Interviewer: The site we are discussing has a phenylalanine projecting from one of its helices. The target is a RidA family protein from Bacteroidota.

Target sequence: MQKQSFDPWVWGKSTNSAQAVEVTDVKGTLYCSGQVAIDENGVPSNEDMRSQLIQTIKNLEKLISESGYESKNIVRLNVYTTSVNDFFSTCMDVYVPFLKTNGIEQATTLLEVKGLFATLTVELEATVVK

Starting minibinder: MIIVYTTDNNGNDARIEIDDDDEVYVTFDDGSELERESGLVRTLEEDGSIASAYFLDADGNEWSLFVVREGDDEYTATLFDVDAN

Co-folded model of the target and the binder:
Amino acid sequence: MQKQSFDPWVWGKSTNSAQAVEVTDVKGTLYCSGQVAIDENGVPSNEDMRSQLIQTIKNLEKLISESGYESKNIVRLNVYTTSVNDFFSTCMDVYVPFLKTNGIEQATTLLEVKGLFATLTVELEATVVK
Amino acid sequence: MIIVYTTDNNGNDARIEIDDDDEVYVTFDDGSELERESGLVRTLEEDGSIASAYFLDADGNEWSLFVVREGDDEYTATLFDVDAN
């Protein structure tokens, strides 16, 4: 498998994403369902958005690892949040290090949605390759 | 000019200054400063506006700053050392 990121504009560095990611010679593709802050018993979190993002990342990493994939090979990561302002004001010191520490170079769409399941405020949807 | 006080991800207090030309300055309480690397960002003229910038410290570690305008003279700043885990 080979990956290539494309960032044709100077402003792209500040987006914490690539404008496009090309993959070739793919041996497998994992399409993850959106991950949220639900615990092992299926109970949604009542914590704040930042705490929910931490739990969401743990759930996502567990799903990827147990599926025989690696978080560094996330090629697309969509972010859904009930408040873009709250995400940027409270979550970026979790979100950006997650990307950086794993060496993730991904295409991203970040959207504000009216609601997620139950009490949930943030959701991550990944596509991973190998 | 915008002045916002925040605490970084290591518990250090910092003063954030954004001037009228969108230049961003970060000064910690011990007087040390971050060097702006690049990557500025939209103006903070409306509620909900988001600005971001990144910097290097004296050891070459990368820092990120995000500022959200919450209202008139109300700002939230998130400042963190990206390489700290």

How does the binder meet that ring?

Designer: Its Ile50, Phe66 and Val68 gather around target Phe88, and its sheet continues along the helix past target Met92 and Val96. All structures and outcomes here are computed, not measured, with each mutation judged from a predicted interface.

Interviewer: The first candidate is I50M+Y54F. How does it fare?

Designer: It is predicted to impair binding. Binder Ile50, in a loop, rests on target Phe88, while strand residue Tyr54 only grazes target Lys13. With a flexible methionine and no tyrosine hydroxyl, the binder has no reliable placement, and either change could be responsible. The start remains the running best.

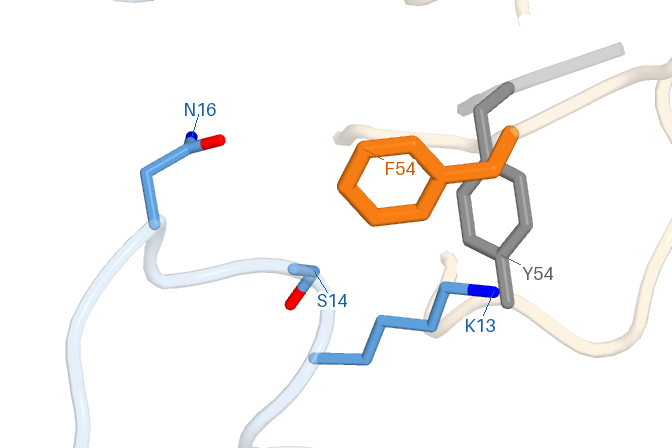
Y54F near target Lys13, Ser14 and Asn16, with the old side chain gray, the new one orange and target residues blue. Each close-up shows one of several predicted models, with close polar atoms joined by dashes; the text counts only contacts that most of the models share.

Interviewer: What about I50T+V68I+F80L?

Designer: Predicted affinity decreases. Binder Val68 normally lies against target Asn85, Phe88 and Ser89, and Phe80, on the next strand, covers target Met92, Asp93, Val96 and Pro97. Position 50 becomes polar while both strand residues change size. The pose turns uncertain, so I cannot separate their effects.

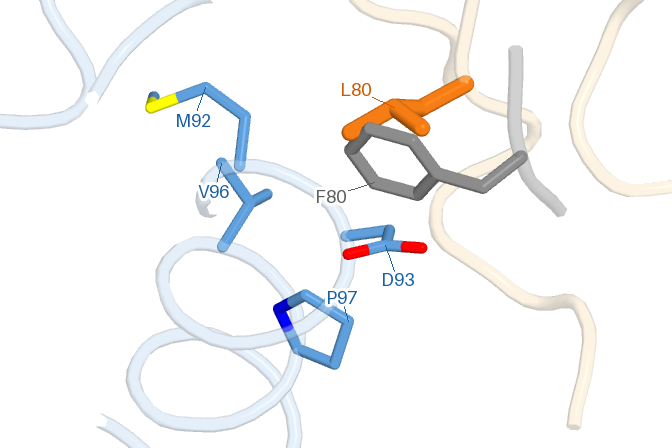
F80L beside target Met92, Asp93, Val96 and Pro97.

Interviewer: And S52M+D83Y?

Designer: That pair is predicted to be helpful and becomes the running best. Binder Ser52 hardly reaches target Ser14, whereas methionine stretches from its strand to Ser14, Thr15 and Phe88. In a binder loop, Tyr83 lies against target Lys100 and Thr101, where aspartate made only glancing contact with the lysine. The added packing seems to outweigh a lost salt bridge between binder Glu62 and target Lys100.

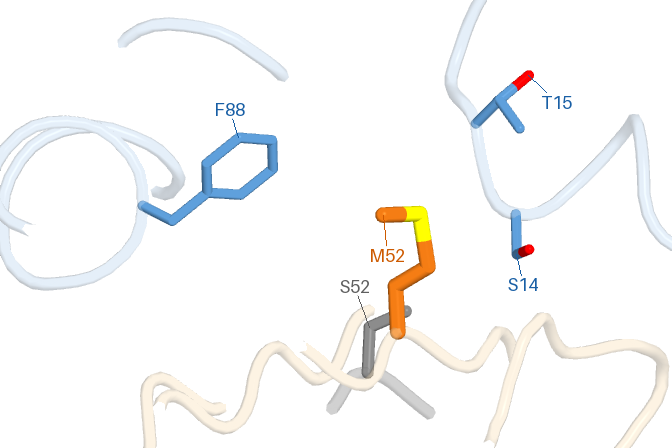
S52M with target Ser14, Thr15 and Phe88.

Interviewer: From there, what does L40I+F66L+F80M do?

Designer: It is expected to be a much weaker binder, with no dependable pose. Binder Leu40 makes a backbone hydrogen bond to target Ser14, and strand residue Phe66 spans target Phe88, Met92 and Val96. Removing the rings at 66 and 80 together may leave that hydrophobic surface poorly covered.

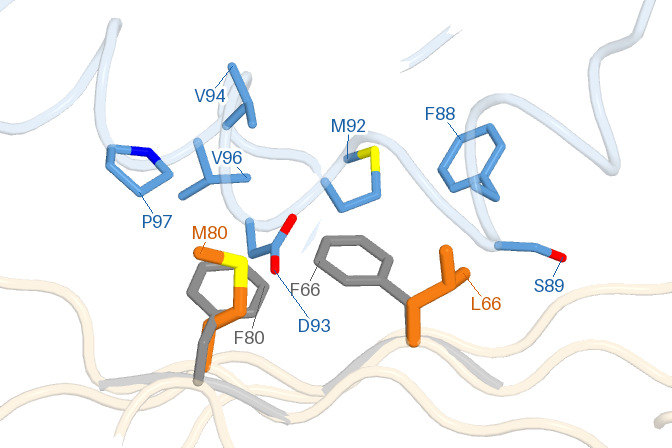
F66L+F80M laid onto the earlier design's pose, near target Phe88, Met92, Val96 and Pro97.

Interviewer: How about L40H+F66Q?

Designer: The calculation strongly disfavors it and finds no convincing arrangement. Glutamine would bring a polar amide to the greasy patch that binder Phe66 covers. That is a plausible cost, though histidine could also disturb the binder strand bonded to target Ser14.

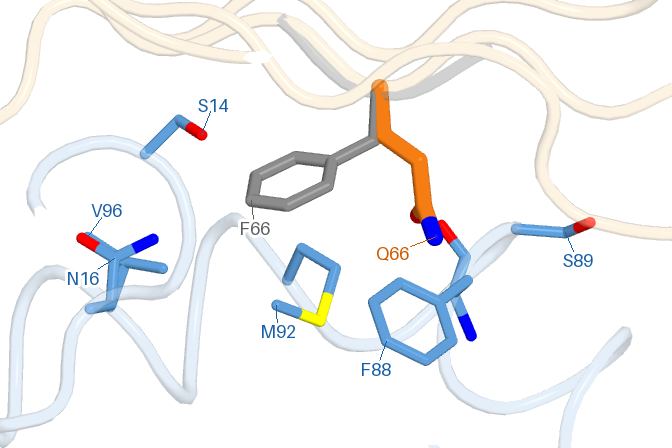
F66Q laid onto the earlier design's pose, near target Asn16, Phe88, Met92 and Val96.

Interviewer: What happens with I50W+F80K?

Designer: Predicted affinity drops sharply, and the binder's placement is unresolved. Tryptophan may crowd target Phe88. Lysine at binder position 80 could in principle pair with target Asp93, but it would also put a charge beside Met92 and Val96.

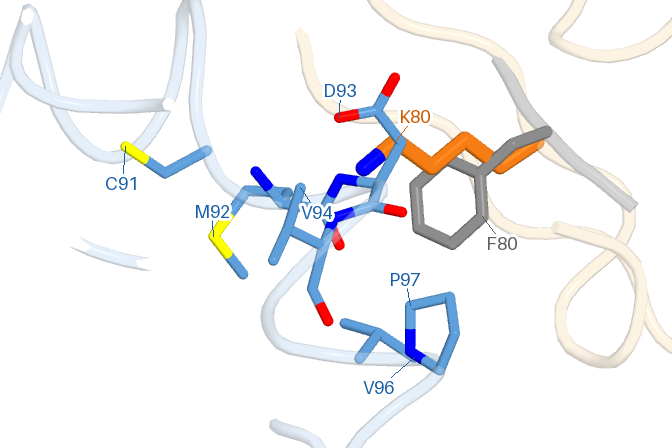
F80K laid onto the earlier design's pose, near target Met92, Asp93, Val96 and Pro97.

Interviewer: And I50G alone?

Designer: It is predicted to be very harmful, and here a single mutation is accountable. Glycine removes the side chain touching target Phe88 and makes the binder loop more flexible. Either effect could explain why no trustworthy pose remains.

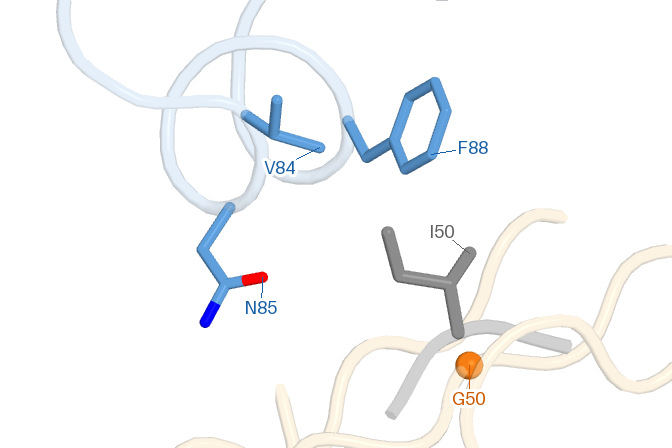
I50G near target Val84, Asn85 and Phe88.

Interviewer: What comes of Y54E+T78H+F80M?

Designer: Binding is predicted to be severely impaired. In the running best, binder Tyr54 leans on target Lys13 and Ser14, while strand residue Thr78 hydrogen-bonds to the backbone of target Ser89 and touches Asp93. This candidate replaces two rings and puts a bulkier group close to the helix. Without a credible pose, the cause stays open.

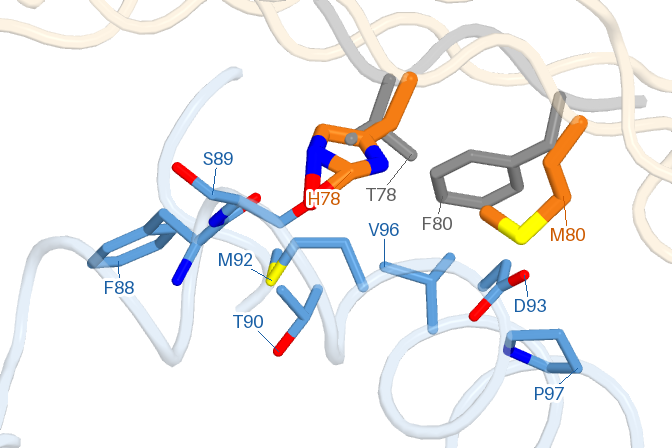
T78H+F80M facing target Ser89, Met92, Asp93 and Val96.

Interviewer: How does I50P+E70K+T76K compare?

Designer: It is expected to be a stronger binder, and it takes over as the running best. Binder Pro50 keeps the contact with target Phe88 and may stiffen the loop. Glu70 hydrogen-bonded to target Ser89; Lys70 does too, but also packs and hydrogen-bonds with Asn85 and forms a salt bridge with Asp86.

On the neighboring strand, binder Lys76 retains threonine's packing on target Ser89 and adds a hydrogen bond to its backbone. Binder Arg69 gains a backbone hydrogen bond to target Asn85, although Met52 loosens from target Ser14 and Thr15. Positive charge plausibly suits this acidic spot, but the three mutations share the credit.

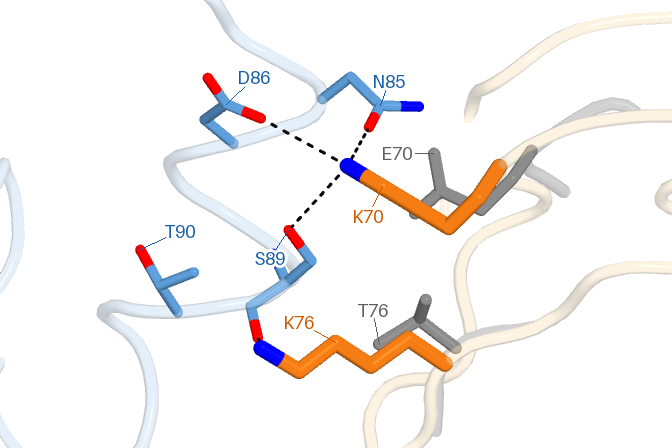
E70K+T76K by target Asn85, Asp86 and Ser89.

Interviewer: With those in place, what about S38T+V68A?

Designer: Predicted affinity falls steeply. Binder Ala68 still touches target Ser89 but loses valine's reach to Asn85 and Phe88, and Lys76 loses its hydrogen bond. At binder strand position 38, a faint contact with target Ser14 disappears. The gap beside Phe88 looks the likelier cause.

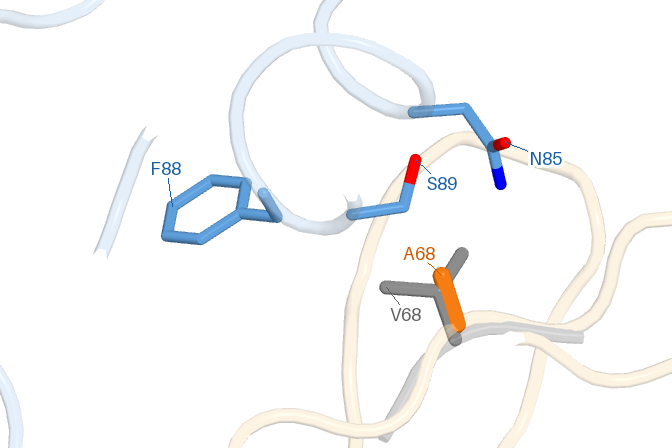
V68A against target Asn85, Phe88 and Ser89.

Interviewer: And M52H+K70I+K76E?

Designer: This is heavily disfavored by the calculation, which cannot place it with confidence. Binder Met52 now only brushes target Ser14 and Phe88, so I suspect the lysine changes more. Isoleucine cannot make the polar bonds of Lys70, and Glu76 brings negative charge toward target Asp86.

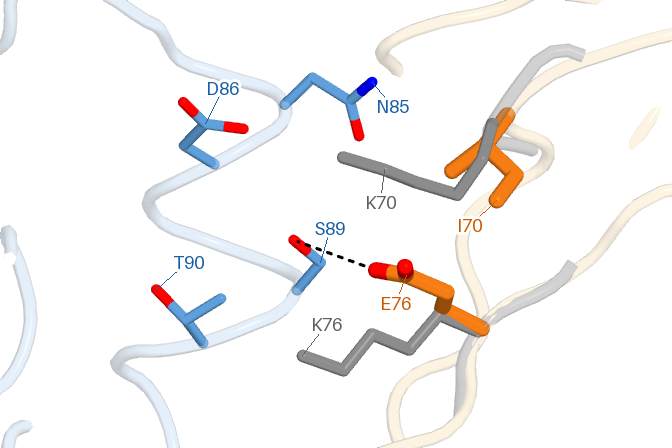
K70I+K76E near target Asn85, Asp86 and Ser89.

Interviewer: What is the result for P50V+F66Y+A84D?

Designer: It is predicted to be harmful, though the contacts do not show why. Binder Val50 still meets target Phe88. Tyr66 preserves the ring's packing and adds a hydrogen bond to target Asn16, and Met52 regains target Ser14. Binder loop position 84 has no lasting target contact before or after.

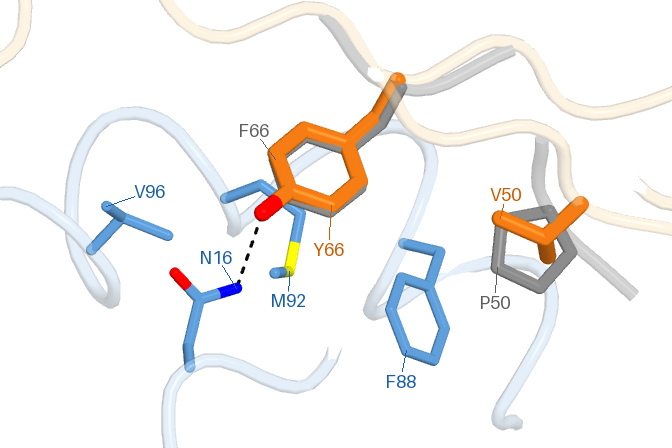
P50V+F66Y around target Asn16, Phe88, Met92 and Val96.

Interviewer: What does L44Q+K70E give?

Designer: A far weaker binder is expected. Binder loop position 44 stays clear of the target with either residue. Glu70 merely skims target Ser89, giving up lysine's hydrogen bonds and salt bridge, and binder Lys76 loses its hydrogen bond too. Repulsion from target Asp86 is a reasonable inference.

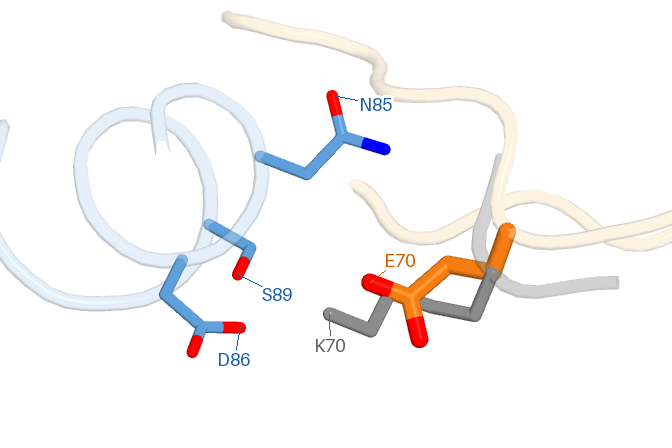
K70E near target Asn85, Asp86 and Ser89.

Interviewer: How about Y54F+K70P?

Designer: There is a large decrease in predicted affinity. Binder Phe54 lets go of target Ser14, and Pro70 keeps only packing on target Asn85. Proline may also distort the strand, since binder Val68 and Lys76 lose interactions with target Ser89, and Arg69 its bond to Asn85. A new hydrogen bond from binder Thr78 to the backbone of target Phe88 apparently cannot compensate.

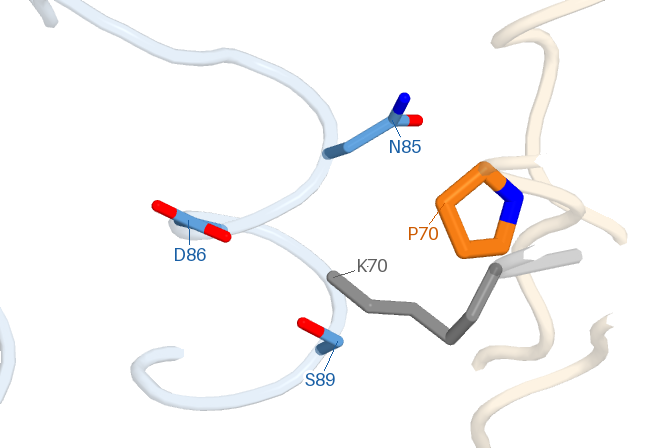
K70P beside target Asn85, Asp86 and Ser89.

Interviewer: And F66Y+K70A+Y83F?

Designer: That is predicted to impair binding greatly. Binder Tyr66 again bonds to target Asn16 but slips off Val96, while Phe83 keeps target Lys100 and adds Thr101. Ala70 makes no sustained contact, and the Lys76 hydrogen bond goes again. Every candidate replacing Lys70 fares much worse, which points to that lysine, although each carries other mutations.

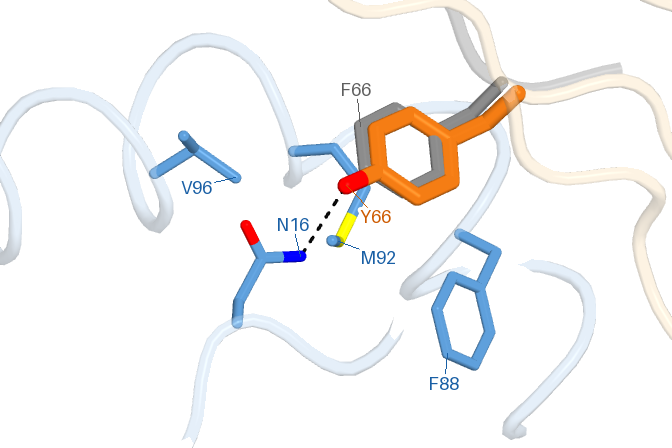
F66Y with target Asn16, Phe88, Met92 and Val96.

Interviewer: What about F80L on its own?

Designer: It is predicted to improve binding and becomes the running best. Binder Leu80 keeps target Met92, Asp93 and Val96 but releases Pro97, and Thr78 loses its hydrogen bond to target Ser89 and its packing on Asp93. Meanwhile binder Met52 returns to target Ser14 and Thr15, and Ser64 hydrogen-bonds to target Asn16. The smaller side chain may let the sheet settle toward those residues. Its earlier poor showing came with two other mutations and a different background.

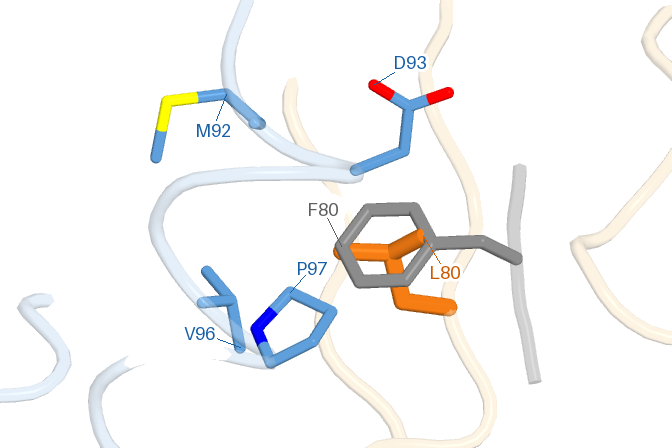
F80L against target Met92, Asp93, Val96 and Pro97.

Interviewer: Which design is best overall?

Designer: The one carrying I50P+S52M+E70K+T76K+F80L+D83Y. It is expected to be a far stronger binder than the start, and its interface is predicted with confidence.

Final sequence: MIIVYTTDNNGNDARIEIDDDDEVYVTFDDGSELERESGLVRTLEEDGSPAMAYFLDADGNEWSLFVVRKGDDEYKATLLDVYAN

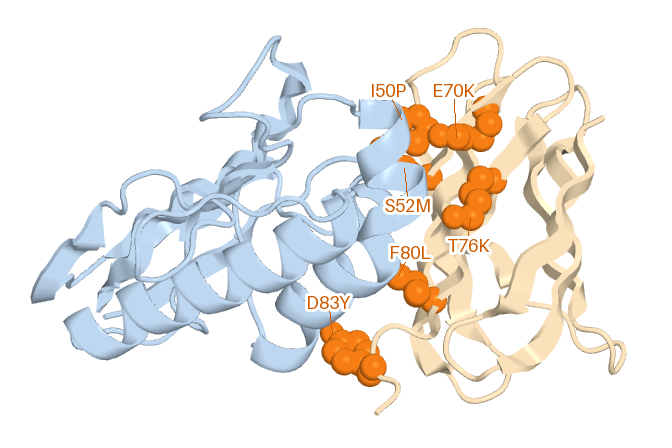
The whole final complex, with the target pale blue, the binder pale orange and side chains that differ from the start as orange spheres.

Interviewer: So what does this target want from a binder?

Designer: The predictions favor a hydrophobic cradle for target Phe88, made of binder Pro50, Met52, Phe66 and Val68, with Phe66 and Leu80 covering target Met92 and Val96. Beside it, they favor long, positive side chains at binder positions 70 and 76, serving target Asn85, Asp86 and Ser89. On one flank, binder Ser38, Leu40, Met52, Tyr54 and Ser64 meet the target stretch from Val10 to Asn16. On the other, binder Val82 and Tyr83 rest on target Lys100.

The clearest thing to avoid is glycine at binder position 50. From combined mutations, the predictions also argue against shrinking Val68, replacing Phe66 or Tyr54, putting charge at 80, and giving up Lys70 or placing acids near target Asp86. An extra hydrogen bond, as Tyr66 shows, does not guarantee better predicted binding.